The target is Trafficking protein particle complex subunit 2-like protein, from Fungi incertae sedis.

Target sequence: MNSEINCIALIGKQNNPLFIKNFSTSHPDLKYHYIAHTSIDVIEERISNGPKHLDLYLGLLYAMEDLAVYGYVTNTRVKLVVVVSVTDGTIRDADMKALFRRIHSAYVSNVCNPFYNMDSQKSIQSKAFSRTIEAIGLNARATLDI

Starting minibinder sequence: DEVEELFEEFLRFMKKFLDRIEFRKFARELRKEYKKNEEEVRKNAGNKNYLYWLFFKLAKKAKRKVRRQ

Backbone model:
Amino acid sequence: MNSEINCIALIGKQNNPLFIKNFSTSHPDLKYHYIAHTSIDVIEERISNGPKHLDLYLGLLYAMEDLAVYGYVTNTRVKLVVVVSVTDGTIRDADMKALFRRIHSAYVSNVCNPFYNMDSQKSIQSKAFSRTIEAIGLNARATLDI
Amino acid sequence: DEVEELFEEFLRFMKKFLDRIEFRKFARELRKEYKKNEEEVRKNAGNKNYLYWLFFKLAKKAKRKVRRQ
């Protein structure tokens, strides 16, 4: 897979920003904030229009000229968004599901931390969490092109 | 003024998605929303992620108001 992970975003139950990481130098941070915010509307439309959507993985939410945006929603209505650059490869659903499951697992580990503040208004400030997300994004770029 | 600079950056970003006439109407409405919410903006100075999020929320309102005109 020649695609690169450009951004990983987590959005709270109340549609508040929990975490956003821009891995790329090709677009400014504000672009990925725009994409994350737009993704909320798409995710909520999918949820309301899909009574059979029992799967947490939503797949491709939408695409741009050089970017594809994928979505995932947890049982607690936390929204996960992954933005990838698309060059000449097709990203398999299995690979994206695995990526989202790793991000979800990192989120769960952070929330289950006894020092974690469950206030939905607060962003995730854990450096350990940030390093885990960075590792996930970088590892996906390094190991996925088979 | 850090929050004003961040808001102007947001406006410059939004300009890319609208033609000249639409942007002028949008910017007028967005500045009204910013003024209405300035206390919340300044209370959250230093939290860029929250402020960008707030600006997009206000932008959605501003776009709806422009479309009604």
């Amino acid at each position: 897979m020649n695609s690169e992970i450009n951004c990983i975003a987590l959005i709270g139950k109340q549609n508040n920003p929990l975490f956003i990481k821009n891995f790329s130098t090709s677009h400014p941070d504000l672009k990925y904030h725009y994409i994350a915010h737009t993704s909320i509307d798409v995710i909520e439309e999918r949820i309301s229009n899909g009574p059979k959507h029992l799967d947490l993985y939503l797949g491709l939410l939408y695409a741009m000229e050089d970017l594809a945006v994928y979505g995932y929603v947890t049982n607690t209505r936390v929204k996960l968004v992954v933005v990838v650059s698309v060059t000449d490869g097709t990203i398999r659903d299995a690979d994206m599901k695995a990526l989202f499951r790793r991000i979800h697992s990192a989120y769960v580990s952070n929330v289950c931390n006894p020092f974690y503040n469950m206030d939905s208004q607060k962003s995730i400030q854990s450096k350990a969490f940030s390093r885990t997300i960075e590792a996930i994004g970088l590892n996906a770029r390094a190991t996925l092109d088979i | 003024d850090e929050v004003e600079e961040l808001f102007e950056e947001f406006l410059r970003f939004m300009k890319k998605f609208l033609d000249r006439i639409e942007f002028r109407k949008f910017a007028r409405e967005l500045r009204k929303e910013y003024k209405k919410n300035e206390e919340e903006v300044r209370k959250n100075a230093g939290n860029k992620n929250y402020l960008y999020w707030l600006f997009f929320k206000l932008a959605k309102k501003a776009k709806r108001k422009v479309r009604r005109q």

All structures and effects on binding described here were predicted by a model, not measured at the bench.

The first step changed the binder's Phe13 to Leu in helix 1 and Phe56 to Val in helix 3. The starting design, which served as the reference, had no reliable placement on the target, so neither ring had known partners. The variant was predicted to bind more weakly. It could not be placed either, leaving no contacts to explain the loss.

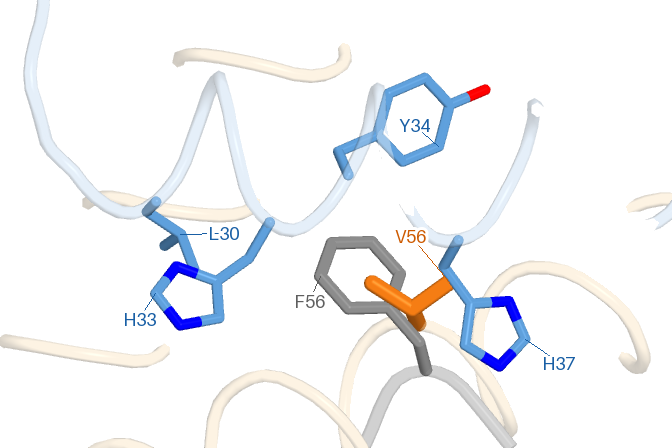
Phe56 to Val, with the old side chain in gray, the new one in orange, and target residues Leu30, His33, Tyr34 and His37 in blue. Dashes in these pictures mark polar contacts in a single prediction; only those that persist from model to model count as bonds in the text.

The next step, again from the unplaced starting design, changed only Phe56 to Ile. Predicted binding was weaker, and the pose stayed uncertain. Isoleucine, like valine, branches close to the backbone, which may have suited helix 3 poorly.

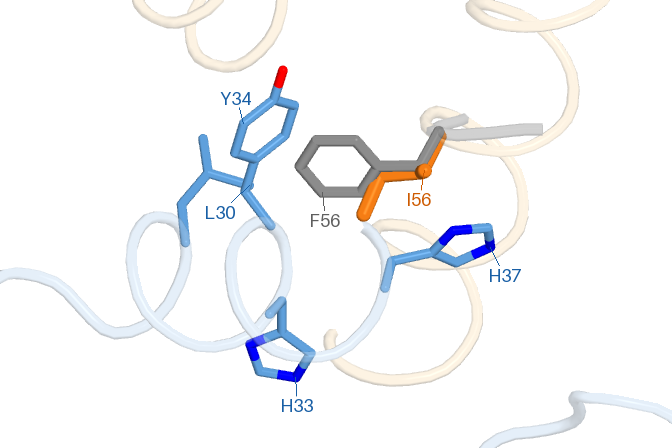
Phe56 to Ile, beside target Leu30, His33, Tyr34 and His37.

Phe56 to His put a smaller, more polar ring at the same position. This too was predicted to bind more weakly than the reference. No clear pose emerged, so a preference for a nonpolar side chain was only a guess.

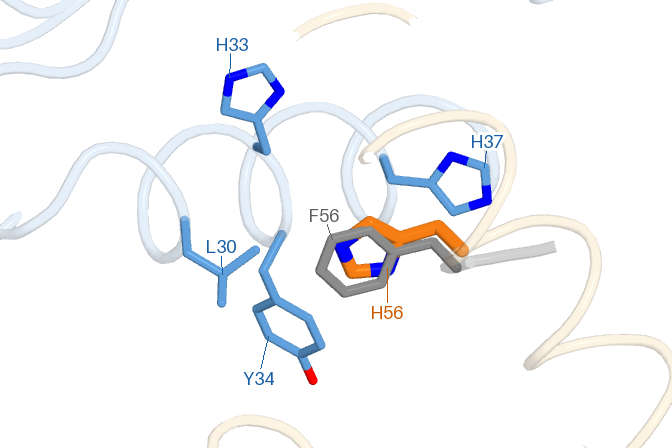
Phe56 to His, with target Leu30, His33, Tyr34 and His37.

Trp53 to Phe and Phe56 to Leu then trimmed two helix 3 residues whose partners were still undefined. The pair was predicted to bind about as tightly as the reference and was not kept. The placement remained unresolved, and the substitutions could have been individually neutral or have offset each other.

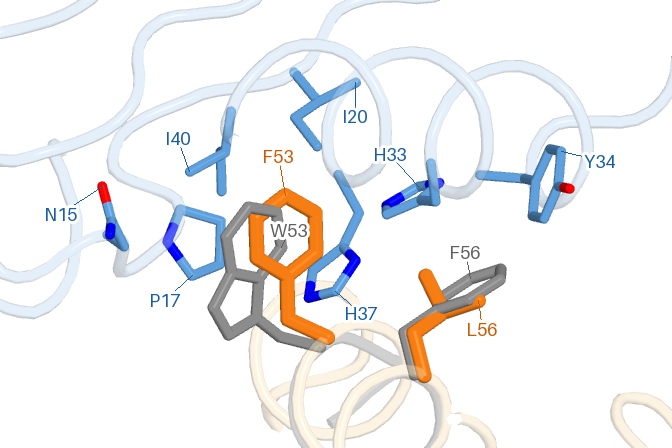
Trp53 to Phe and Phe56 to Leu, among target residues including Pro17, His33, Tyr34 and His37.

Another step from the starting design combined Phe10 to Val in helix 1 with Tyr50 to Met in helix 3, removing two aromatic rings with no assignable contacts. This design was predicted to bind more tightly and became the reference. It adopted a defined pose, with Met50 against the target's Pro17 and Val10 just grazing the target's Leu30. Shedding bulk may have let the helices settle onto the target, though this step could not apportion the credit.

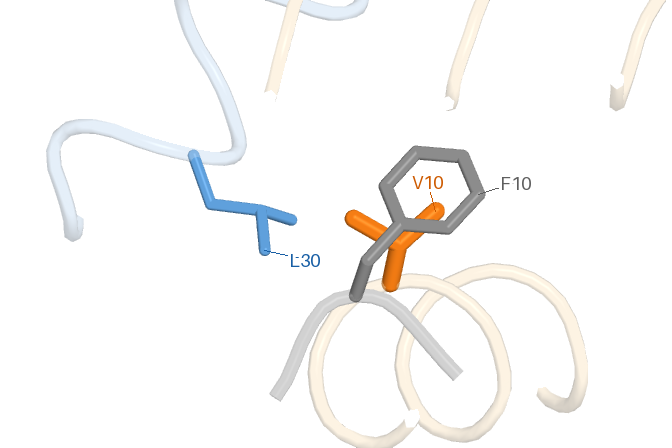
Phe10 to Val, near target Leu30.

On that background came Phe56 to Leu alone. The phenylalanine had rested against Leu30, His33, Tyr34 and His37, along one face of a target helix. The model predicted tighter binding, and Leu56 was carried forward. Leucine kept the same partners, so the gain probably lay in fit: it is nonpolar, favors helices and is more adaptable than a flat ring. Its earlier neutral showing had come on a different background and alongside another substitution.

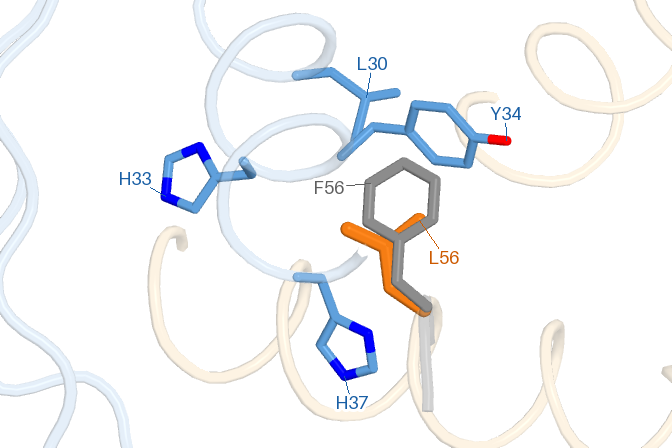
Phe56 to Leu, against target Leu30, His33, Tyr34 and His37.

Next door in helix 3, Lys57 to Arg altered a residue that only brushed the target's His37. Predicted binding was essentially unchanged, and the reference kept its lysine. Arginine made the same marginal contact, as might be expected when one long, positive side chain replaces another.

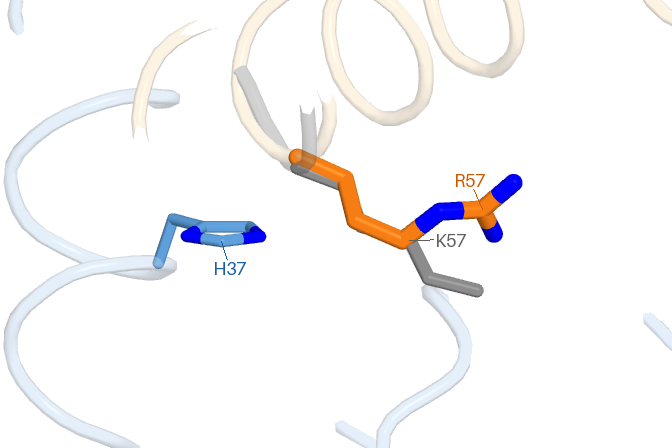
Lys57 to Arg, near target His37.

Val10 to Tyr was then paired with Trp53 to Tyr. In the reference, Val10 now sat against target Leu30, while Trp53 contacted the target's Ile11, Pro17, Ala36, His37 and Ile40 and hydrogen-bonded to the backbone of its Asn15. The variant was predicted to bind far more weakly. It lost its defined pose, perhaps because a large ring had returned to position 10, although the two effects could not be separated here.

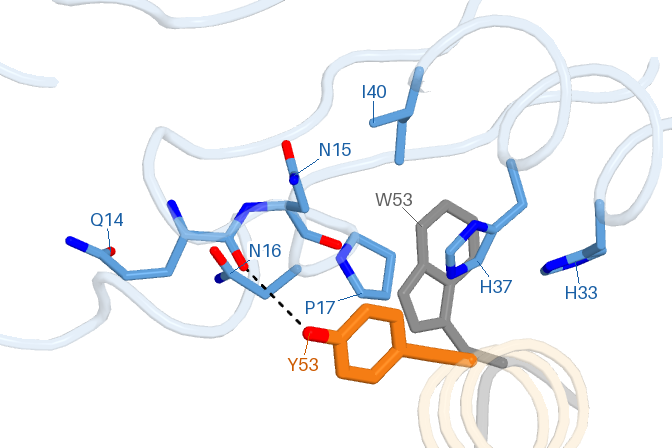
Trp53 to Tyr, with target residues including Asn15, Pro17, His37 and Ile40.

The following step made Phe13 to Glu and Lys60 to Ala. Phe13 had lain across the target's Leu30, Lys31 and Tyr34, and Lys60, in helix 3, had formed a salt bridge with target Asp41. Much weaker binding was predicted, with no dependable placement. Putting a charge on a largely nonpolar patch and deleting an ion pair could each have contributed.

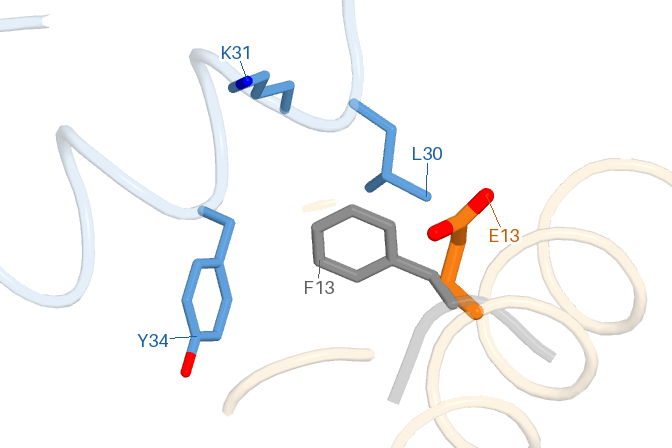
Phe13 to Glu, beside target Leu30, Lys31 and Tyr34.

Trp53 to Lys exchanged the ring lying between the target's Pro17 loop and His37 helix for a flexible, charged chain. The design was predicted to bind far more weakly and could no longer be positioned with confidence. Lysine presumably lacked the broad, flat surface needed to fill that space.

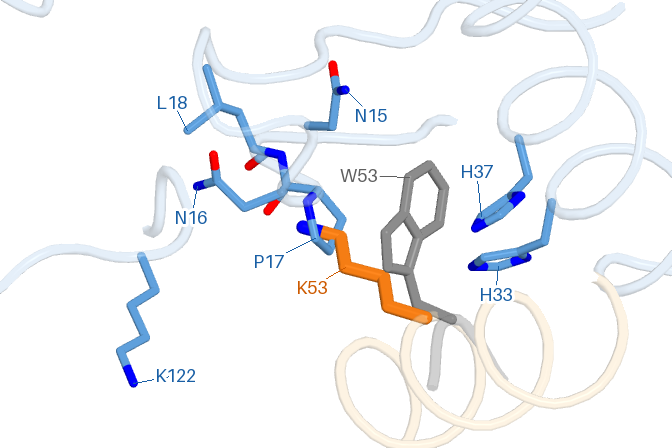
Trp53 to Lys, laid onto the earlier design's pose, with target residues including Asn15, Pro17, His33 and His37.

Lys60 to Gln placed a neutral amide where the binder had paired with target Asp41. Binding was modelled as weaker. Glutamine only skimmed the target's His37 and Asp41, and the salt bridge was gone, suggesting that the positive charge mattered.

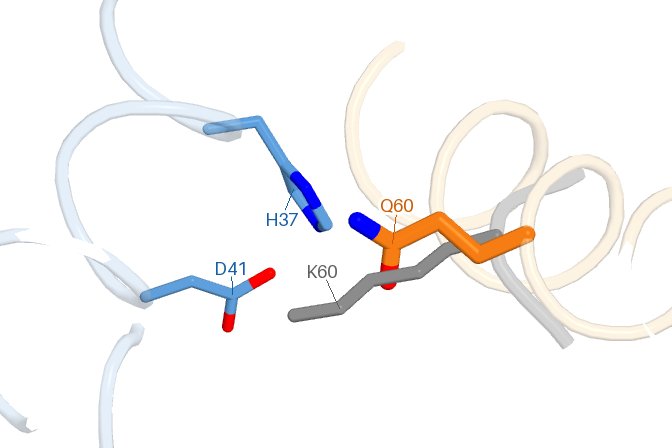
Lys60 to Gln, near target His37 and Asp41.

Val10 to Leu and Lys60 to Arg enlarged the residues facing target Leu30 and Asp41, respectively, while preserving their chemical character. Together they were predicted to make the design bind much more weakly. No trustworthy pose remained to show why. Leucine may have crowded position 10, or arginine may have had an unsuitable shape for the ion pair.

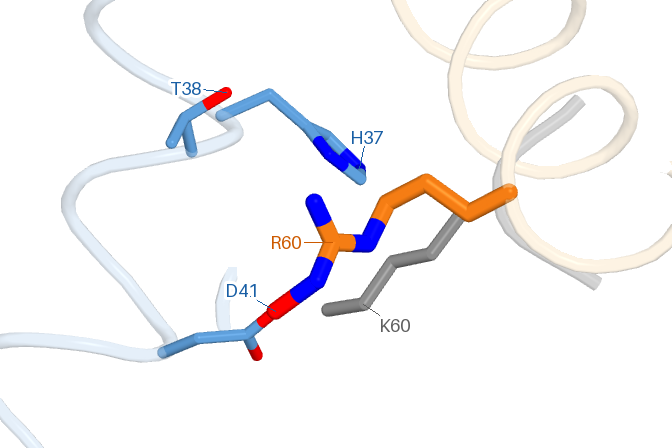
Lys60 to Arg, with target His37, Thr38 and Asp41.

Phe13 to Leu, this time alone, replaced the ring that covered target Leu30, Lys31 and Tyr34. The prediction was for weaker binding. Leucine still reached Leu30 and Tyr34 but not Lys31, and the binder's neighboring Met14 lost its contact with target Tyr34. The larger ring apparently held this part of helix 1 more fully against the target.

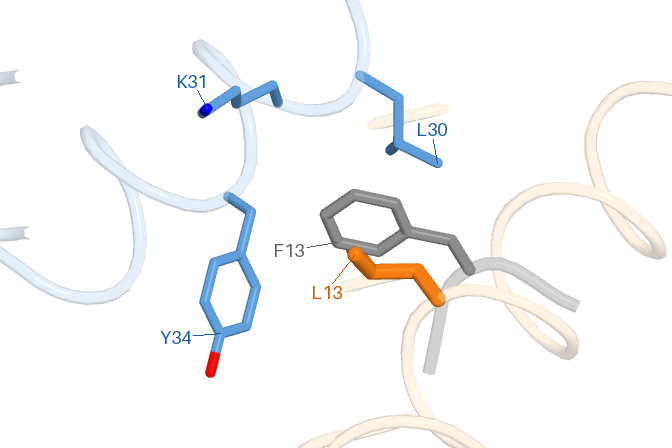
Phe13 to Leu, beside target Leu30, Lys31 and Tyr34.

Lys57 to Glu reversed the charge of the residue that had lightly touched target His37. The variant was predicted to bind more tightly and became the new reference. Glutamate both lay against His37 and hydrogen-bonded to it. A carboxylate can accept a hydrogen bond from the histidine ring, which likely explained its advantage over lysine and arginine.

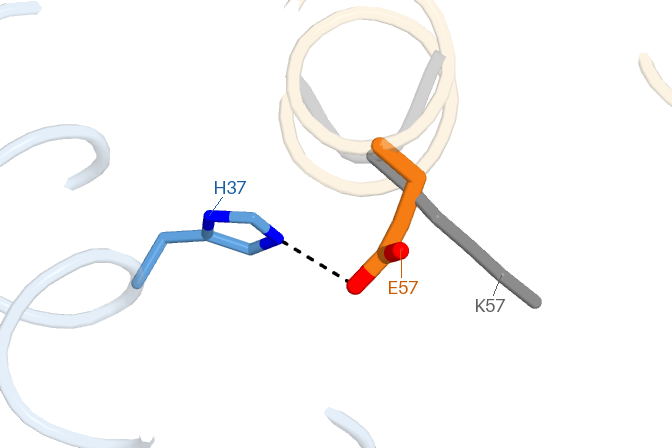
Lys57 to Glu, next to target His37.

Phe7 to Ala removed a helix 1 ring that had no persistent contact with the target. The model predicted far weaker binding. Alanine made no lasting contact either, so the interface did not explain the result. Phe7 may have supported the packing of the binder's own helices.

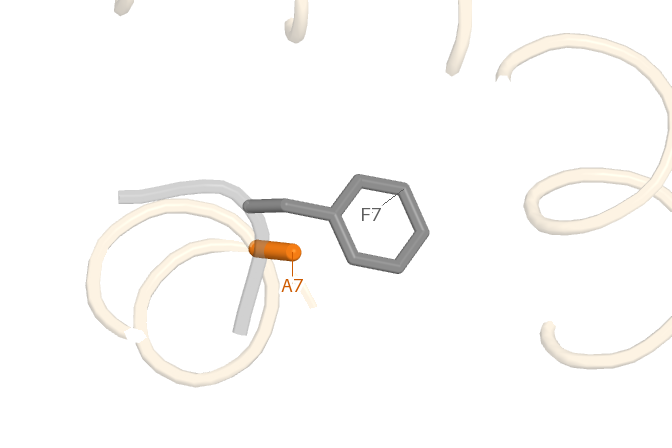
Phe7 to Ala, with no target residue close enough to be drawn.

In helix 3, Tyr52 to Leu changed a residue that leaned on target Leu30 and His33. This design was predicted to bind more weakly. Leucine retained both partners, and the binder's Trp53 even gained a contact with target Ile20, so the cause was not obvious. Possibly a flat ring matched His33 better than a branched chain did.

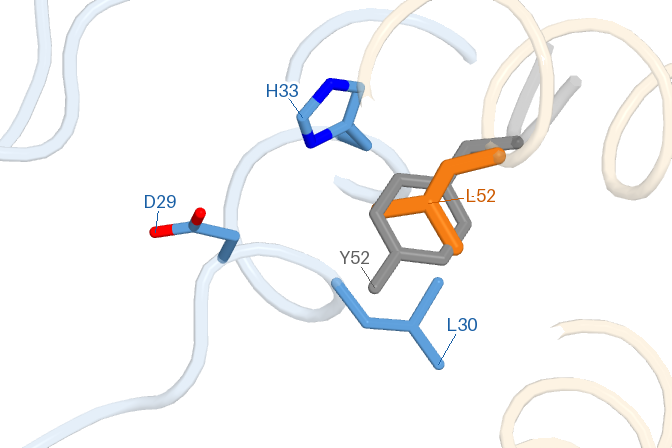
Tyr52 to Leu, with target Asp29, Leu30 and His33.

Val10 to Phe restored the starting residue at the position touching target Leu30. Predicted binding became much weaker. Phenylalanine still met Leu30, and binder Trp53 picked up target Ile20, but binder Glu9 lost its hold on Leu30. The ring probably shifted the way helix 1 sat. That reading fitted the losses in the pairs containing Tyr10 and Leu10, and suggested that valine had contributed to the earlier gain alongside Met50.

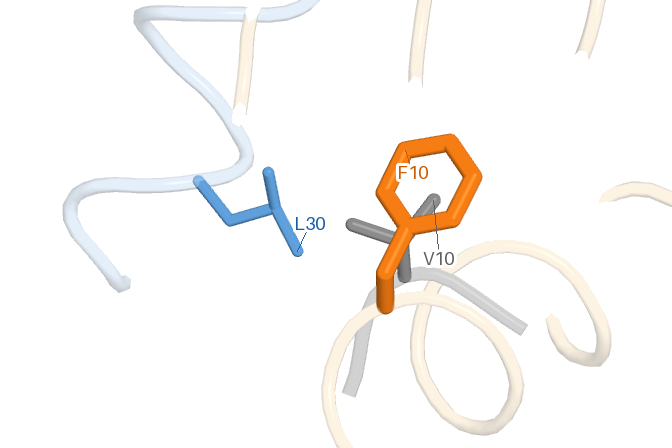
Val10 to Phe, against target Leu30.

Glu9 to Asp in helix 1 was combined with Tyr52 to Gln. Both old residues had contacted target Leu30, and the tyrosine also touched target His33. The pair was predicted to bind far more weakly. The shorter Asp9 scarcely reached Leu30, whereas Gln52 kept both partners and added a hydrogen bond to His33. The binder's Asn49 and Trp53 also gained contacts with target His33 and Ile20, respectively. These additions seemingly could not make up for lost reach at position 9, the lost ring at position 52, or both.

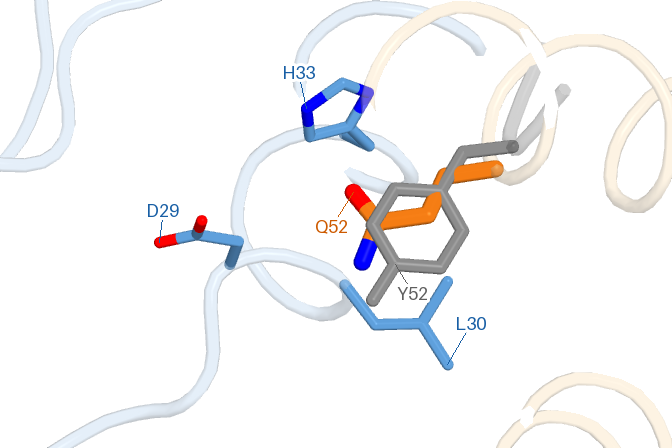
Tyr52 to Gln, with target Asp29, Leu30 and His33.

Phe17 to Met in helix 1 was then made with Trp53 to Tyr. Phe17 had made only glancing contact with target Tyr34, while Trp53 still spanned the target's Ile11, Pro17, Ala36, His37 and Ile40 and bonded to its Asn15 backbone. This design was predicted to bind more tightly, and both substitutions were kept. Met17 settled against Tyr34, Tyr53 rested on Asn15, Pro17 and His37 without the backbone hydrogen bond, and binder Asn49 gained a contact with Pro17. Flexible methionine may have reached Tyr34 more easily, but neither substitution was isolated. Tyrosine was evidently tolerated at position 53, which pointed toward Tyr10 as the likelier problem in the earlier pairing.

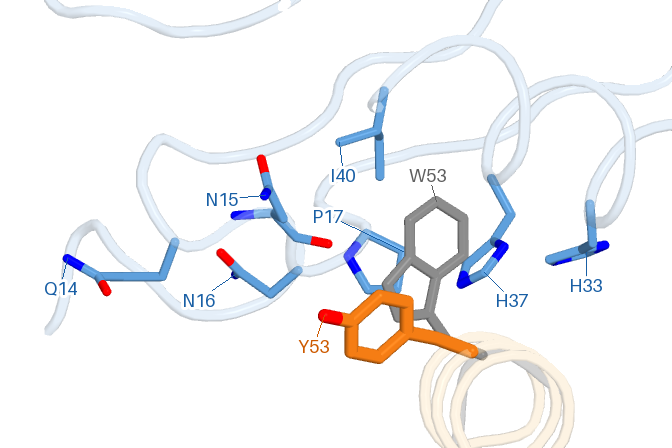
Trp53 to Tyr, among target residues including Asn15, Pro17, His33 and His37.

That design was the best overall, carrying Phe10 to Val, Phe17 to Met, Tyr50 to Met, Trp53 to Tyr, Phe56 to Leu and Lys57 to Glu. It had a confidently modelled interface and was predicted to bind far more tightly than the start.

Final sequence: DEVEELFEEVLRFMKKMLDRIEFRKFARELRKEYKKNEEEVRKNAGNKNMLYYLFLELAKKAKRKVRRQ

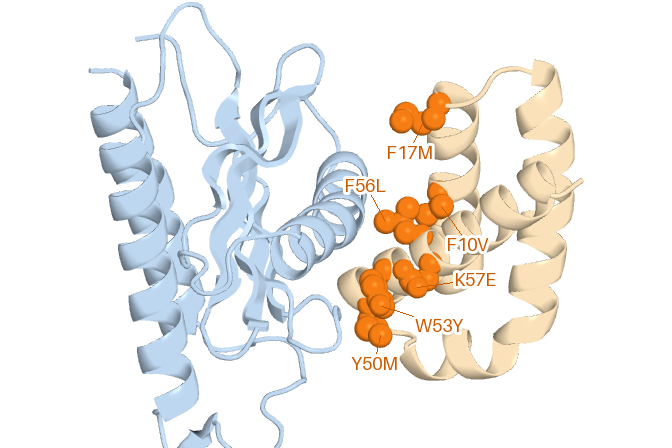
The whole final complex, with the target in pale blue, the binder in pale orange and the side chains that differ from the start as orange spheres.

Taken together, the predictions favored a binder that laid helices 1 and 3 along the target's helical surface from Leu30 to Asp41 and reached its Pro17 loop. On binder helix 1, they favored a small valine at position 10 against target Leu30 and a phenylalanine at 13 across target Leu30, Lys31 and Tyr34. Glu9 and Met17 flanked these, reaching target Leu30 and Tyr34, respectively.

On helix 3, they favored aromatic rings at 52, by target His33, and at 53, between target Pro17 and His37, with leucine at 56 against the target helix. Binder Asn49 and Met50 covered target Pro17, and Asn49 also hydrogen-bonded to target His33. The preferred charges were glutamate at 57 for target His37 and lysine at 60 for target Asp41. The predictions disfavored bulk at position 10, loss of the rings at 13, 52 or 53, isoleucine or histidine at 56, and a neutral residue at 60. They also favored keeping Phe7, even though it made no steady contact with the target.